# Substitutions in a nanobody against an oxidoreductase dimerisation domain protein

The target is a pyridine nucleotide-disulphide oxidoreductase dimerisation domain-containing protein from a Deltaproteobacteria bacterium, possibly just one domain of it. The site spans strands, helices and loops, and the binder is a 124-residue nanobody.

Target sequence: MDLRVVPRVTFTDPGIASVGLTEAQAGERGVDVAVATLPMTHVPRALAARDTRGLVKLVADAKTNLLVGAHVLAPEAGEMIQAAAMMIRFDLRVDQIAAMLHPYLTNAEALKLACLAFTKDVEKLSCCAA

Starting nanobody: QVQLQQSGGGLVQAGGSLRLSCAASGRTFSDYSFGWFRQAPGKEREFVGGIHNGDGSATYADSVRGRFTISRDDAKATVYLQMNSLKPEDTAVYYCATPKRPFIISRRPENRIWGQGTQVTVSS

Backbone model:
């Protein structure tokens, strides 16, 4: 059993869900840490639902580009974290996740959008902040 | 284009305190993280600490944890480094920096915009 991929969900409104390493935990283990924090105000589904509470925080290893942690405060966080658990379990890189097709107009798309923070395309998101 | 204007610094006795400021001009301050770095004479520039966009959480190098505090004021578009319990080993030119991309923080130096630097000298 790979304990690094045990998701944790707190059933609040908005929800809280986490999987993998925190930024601090990754640093303690010597990971060359990169962190992306995307407010839900930059997520098209959240805008369409008029519920932009929260953020997505991703922790990656900058040397390997592997996603090593995900931490979500958002509506439907428990649903979103399952995708992140799979990404970490199967050693996906943030560039691979950013290149994937994700369900359009879902809160889970926020995971792809946050991975774009590790690429040059994230600048387009900044211009459209609510 | 984003420009970083630093202020503060100077000479202080060991055990003393200083606050450095880094004012950002340009776009969308709140979407960007910021970092503080320092370079002592004859040494490589090193990471001191960083502060995230969004939740404003901060991280610190081991050598300064507990003594230095990073904060941000989004209304003034300014990042601060409060340095307490200063030691002669803290003597360096201090730089603020921000990534060229929003929403990210990393200790890697590439793709950053740098402030001009501020001398801090700690006498024994």
């Amino acid at each position: 059993m790979d304990l690094r991929v045990v998701p944790r969900v707190t059933f609040t409104d908005p929800g809280i869900a986490s999987v993998g390493l925190t930024e601090a935990q990754a640093g303690e283990r010597g990971v060359d840490v990169a962190v992306a924090t995307l407010p839900m105000t930059h997520v098209p589904r959240a805008l369409a639902a008029r519920d932009t509470r929260g953020l997505v925080k991703l922790v990656a290893d900058a040397k390997t580009n592997l996603l090593v942690g995900a931490h979500v405060l958002a509506p439907e966080a428990g649903e979103m974290i399952q995708a992140a658990a799979m990404m970490i379990r199967f050693d996906l890189r943030v560039d691979q996740i950013a290149a994937m097709l994700h369900p359009y107009l879902t809160n889970a798309e926020a995971l792809k959008l946050a991975c774009l923070a590790f690429t040059k395309d994230v600048e387009k998101l900044s211009c459209c902040a609510a | 284009q984003v420009q970083l204007q630093q202020s503060g610094g100077g000479l202080v006795q060991a055990g003393g305190s200083l606050r450095l400021s880094c004012a950002a001009s340009g776009r969308t301050f709140s979407d960007y993280s910021f970092g503080w770095f320092r370079q002592a004479p004859g040494k490589e520039r090193e990471f001191v600490g960083g502060i995230h966009n969004g939740d404003g959480s901060a991280t610190y190098a081991d050598s300064v944890r507990g003594r230095f505090t990073i904060s941000r004021d989004d209304a003034k578009a300014t990042v601060y480094l409060q340095m307490n319990s200063l030691k002669p080993e803290d003597t360096a030119v201090y730089y603020c920096a921000t990534p060229k991309r929003p929403f990210i923080i990393s200790r890697r130096p590439e793709n950053r915009i740098w402030g001009q630097g501020t001398q801090v000298t700690v006498s024994s």

Numbering is sequential along each chain, rather than by an antibody scheme. Every structure and outcome here is computed, with nothing measured in a lab. Each variant is compared with the reference, the best design so far.

## R107->F

What does R107->F in CDR3 do to binding?

Prediction: Binding becomes much weaker. The arginine only grazes target V33, yet with phenylalanine the nanobody cannot be placed reliably. So faint a contact does not explain the loss.

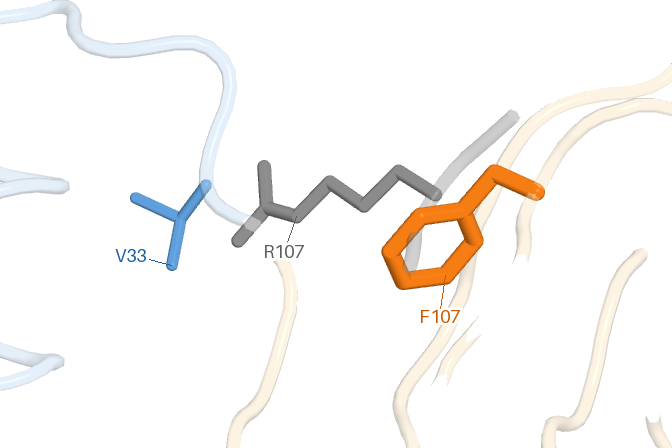
R107->F laid onto the reference pose near target V33, with the old side chain gray, the new one orange and target residues blue. These views use one predicted model apiece and draw its polar contacts as dashes; the text counts only contacts that most of the models share.

## F103->L

Could you say whether F103->L in CDR3 is likely to hurt the interaction?

Prediction: Yes, it likely hurts a great deal. Binder F103 makes a backbone hydrogen bond with target T37 and nestles against L38, P39, H42, V122 and S126. Leucine yields no dependable pose, perhaps because it cannot cover this surface as a broad ring does.

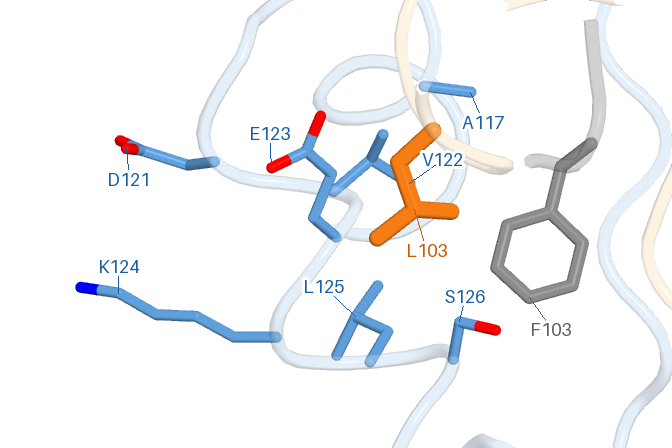
F103->L laid onto the reference pose, with target residues including V122, L125 and S126.

## R112->Q

Would swapping the reference for the R112->Q variant improve our hit?

Prediction: Yes, an improvement, and it is carried forward. Neither residue at this CDR3 position holds a steady target contact. Elsewhere, binder D31 loses its hydrogen bond to target S126, and binder P102 its packing against target E123 and S126. The contacts leave the gain unexplained.

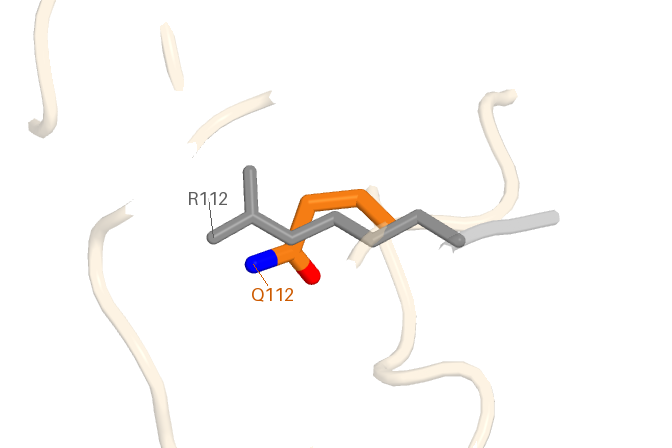
R112->Q, with no target residue close enough to draw.

## G54->V

True or false: G54->V in CDR2 makes the nanobody a weaker binder.

Prediction: True, it becomes weaker. Glycine just brushes target P39, whereas valine rests against T37, P39 and L55. Added contact need not help: the loop may depend on a backbone shape that glycine adopts more easily.

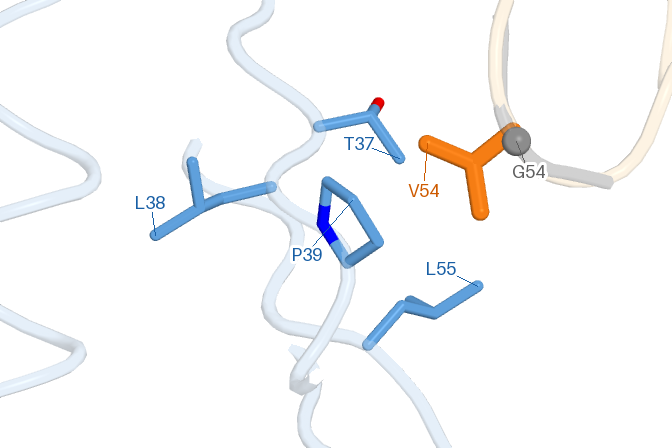
G54->V beside target T37, L38, P39 and L55.

## R108->Y

What consequence does R108->Y in CDR3 have for binding?

Prediction: Binding becomes far weaker. The arginine forms a salt bridge with target D32 and leans on A62. With tyrosine the pose is uncertain, plausibly because a neutral ring cannot replace the charge pairing.

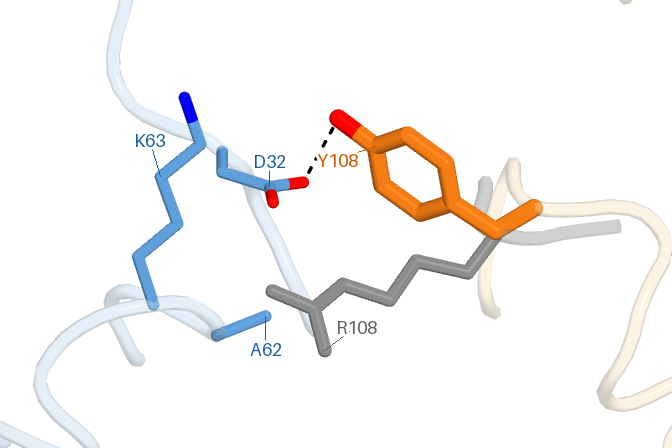
R108->Y beside target D32, A62 and K63.

## H52->G

Is H52->G in CDR2 likely to hurt the interaction?

Prediction: Yes, probably severely. Histidine hydrogen-bonds to target E23 and lies against V35. Glycine has no side chain for either job, which may be why no convincing pose emerges.

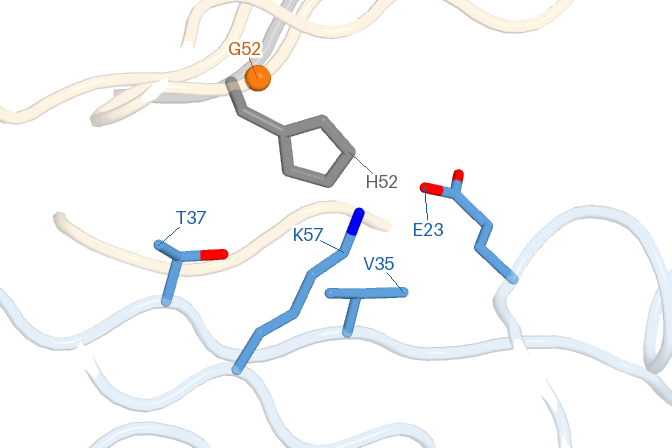
H52->G beside target E23, V35, T37 and K57.

## F103->I

Would adopting F103->I improve our hit?

Prediction: No, a large setback. In the current reference, the ring sits against target L38, P39, H42 and L125, with the backbone bonded to T37. Isoleucine, like leucine, leaves the pose unresolved, suggesting that hydrophobicity alone is insufficient here.

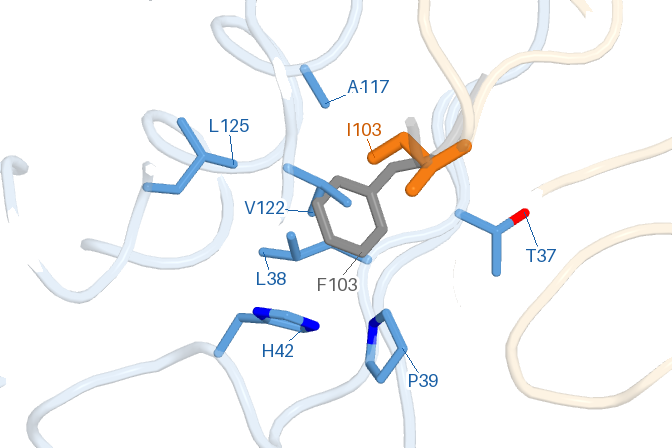
F103->I with target residues including L38, P39, H42 and L125.

## I104->A

True or false: I104->A in CDR3 weakens binding.

Prediction: True, and by a lot. Isoleucine covers A117 and F118 on a target helix, while the alanine variant finds no reliable placement. A methyl group is probably too small for that hydrophobic patch.

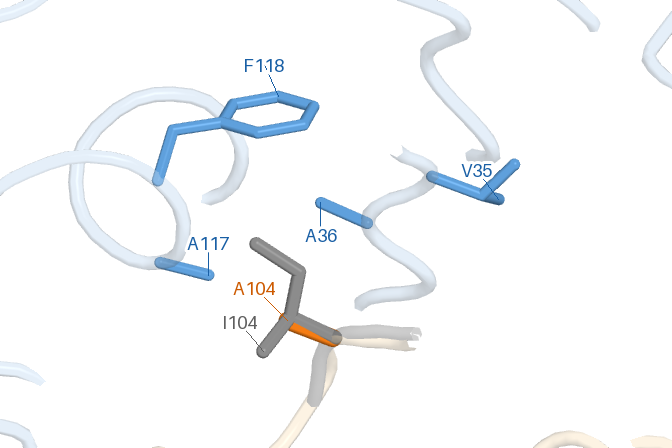
I104->A beside target V35, A36, A117 and F118.

## D55->T

How does D55->T in CDR2 affect binding?

Prediction: Binding becomes weaker. Aspartate rests on target L55 and forms a salt bridge with K57. Threonine keeps no lasting contact, and binder S57 also loses its hydrogen bond to target K57. The negative charge seems to organize this polar network.

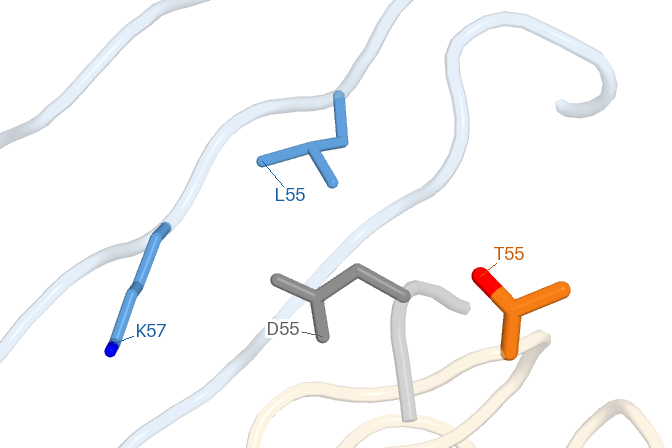
D55->T beside target L55 and K57.

## I105->L

Would you expect I105->L in CDR3 to hurt the interaction?

Prediction: No, it should actually help, and this variant becomes the reference. Both residues hydrogen-bond to target V35, backbone to backbone, so the contacts do not reveal why. Moving the side chain's branch away from the backbone may ease the fit.

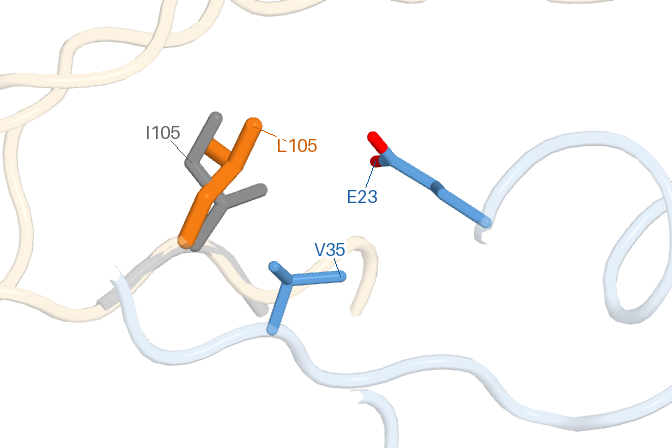
I105->L beside target E23 and V35.

## I104->G

Would trading the reference for the I104->G variant improve our hit?

Prediction: No, a setback. Packing against target A117 and F118 gives way to glancing contact with V35, A36 and A117. As with alanine, lost hydrophobic bulk is the likely cause. The drop is smaller, but the reference has changed, so the variants are not directly comparable.

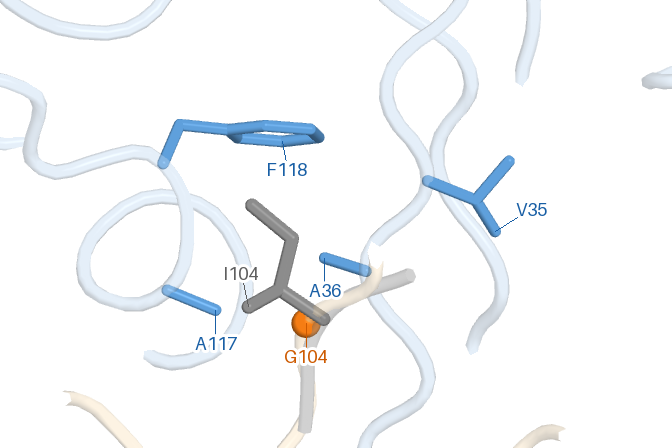
I104->G beside target V35, A36, A117 and F118.

## S106->G

True or false: S106->G in CDR3 makes a weaker binder.

Prediction: True, a much weaker one. Serine merely skims target V33; glycine has no steady contact, and the nanobody shifts position. The lost contact hardly explains this, though added flexibility might unsettle the loop.

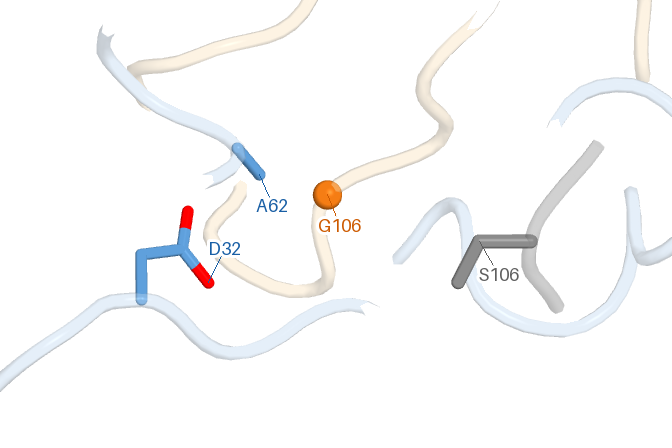
S106->G near target D32 and A62, with the reference laid onto the variant's pose.

## F103->S

What happens to binding with F103->S?

Prediction: It becomes far weaker. The reference ring meets target L38, P39 and H42, beside the backbone bond to T37. Small, polar serine gives no trustworthy pose, again consistent with a need for a large aromatic face.

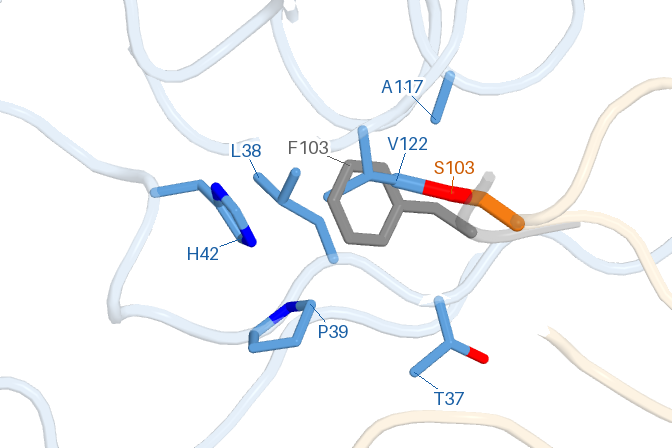
F103->S with target residues including T37, L38, P39 and H42.

## R108->G

Could you tell me whether R108->G is likely to hurt the interaction?

Prediction: Yes, it likely hurts badly. Arginine lies against target D32 and forms a salt bridge with it, while glycine leaves the binding mode in doubt. Both a bulky and a tiny neutral replacement fare poorly, which points toward the charge.

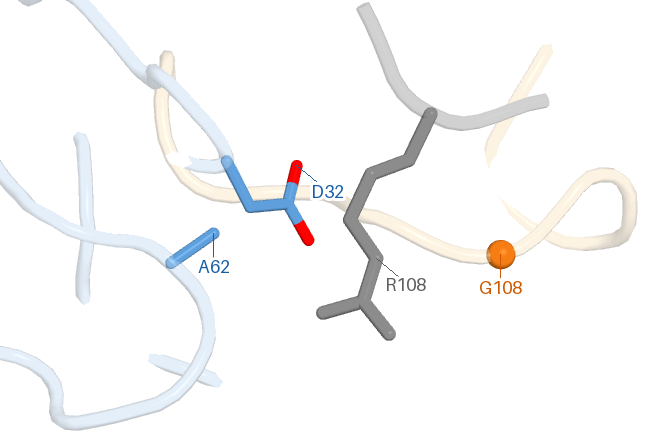
R108->G laid onto the reference pose near target D32 and A62.

## F34->M

Would replacing the reference with the F34->M variant improve our hit?

Prediction: Yes, an improvement, and it is kept. Neither side chain at this CDR1 position steadily touches the target, so contacts offer no explanation. Methionine might alter the internal packing that supports the loops.

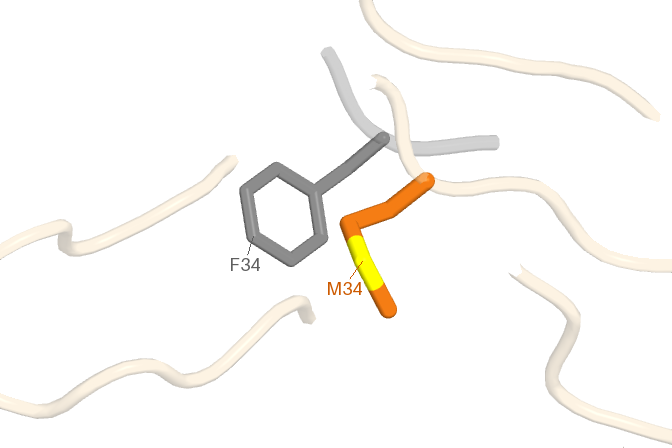
F34->M, with no target residue close enough to draw.

## What this target wants from a binder

The best design carries F34->M, I105->L and R112->Q. It is predicted to bind far better than the start, with a confidently modelled interface.

Best design: QVQLQQSGGGLVQAGGSLRLSCAASGRTFSDYSMGWFRQAPGKEREFVGGIHNGDGSATYADSVRGRFTISRDDAKATVYLQMNSLKPEDTAVYYCATPKRPFILSRRPENQIWGQGTQVTVSS

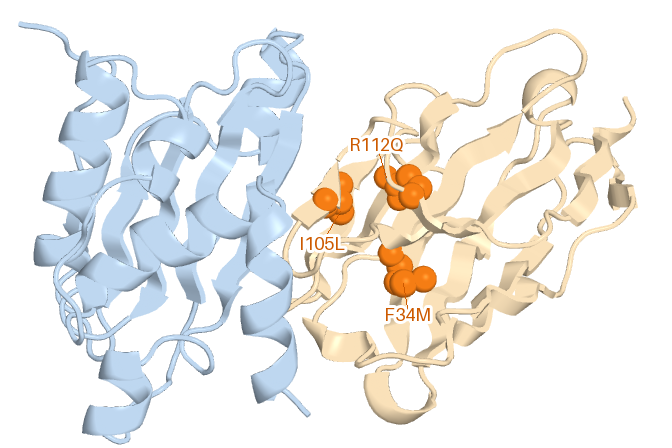
The whole final complex, with the target pale blue, the binder pale orange and side chains that differ from the start as orange spheres.

The predictions favor a CDR3 whose backbone pairs with a target strand, binder F103 with target T37 and binder L105 with target V35. They prefer phenylalanine at binder 103 against target L38, P39, H42 and L125, hydrophobic bulk at binder 104 against target A117 and F118, and leucine over isoleucine at binder 105. Binder R108 supplies a positive charge opposite target D32.

In CDR2, they favor binder H52 against target E23 and V35, glycine at binder 54, and acidic binder D55 facing target K57. Binder N53, S57, T59, R101 and P102 also contact the target, but their preferences are untested.

The predictions argue against removing the binder's ring at 103, shrinking 52 or 104, neutralizing 55 or 108, and placing valine at 54, glycine at 106 or phenylalanine at 107. The predicted gains come from a conservative substitution within the interface and from positions without steady target contact, with the main anchors left intact.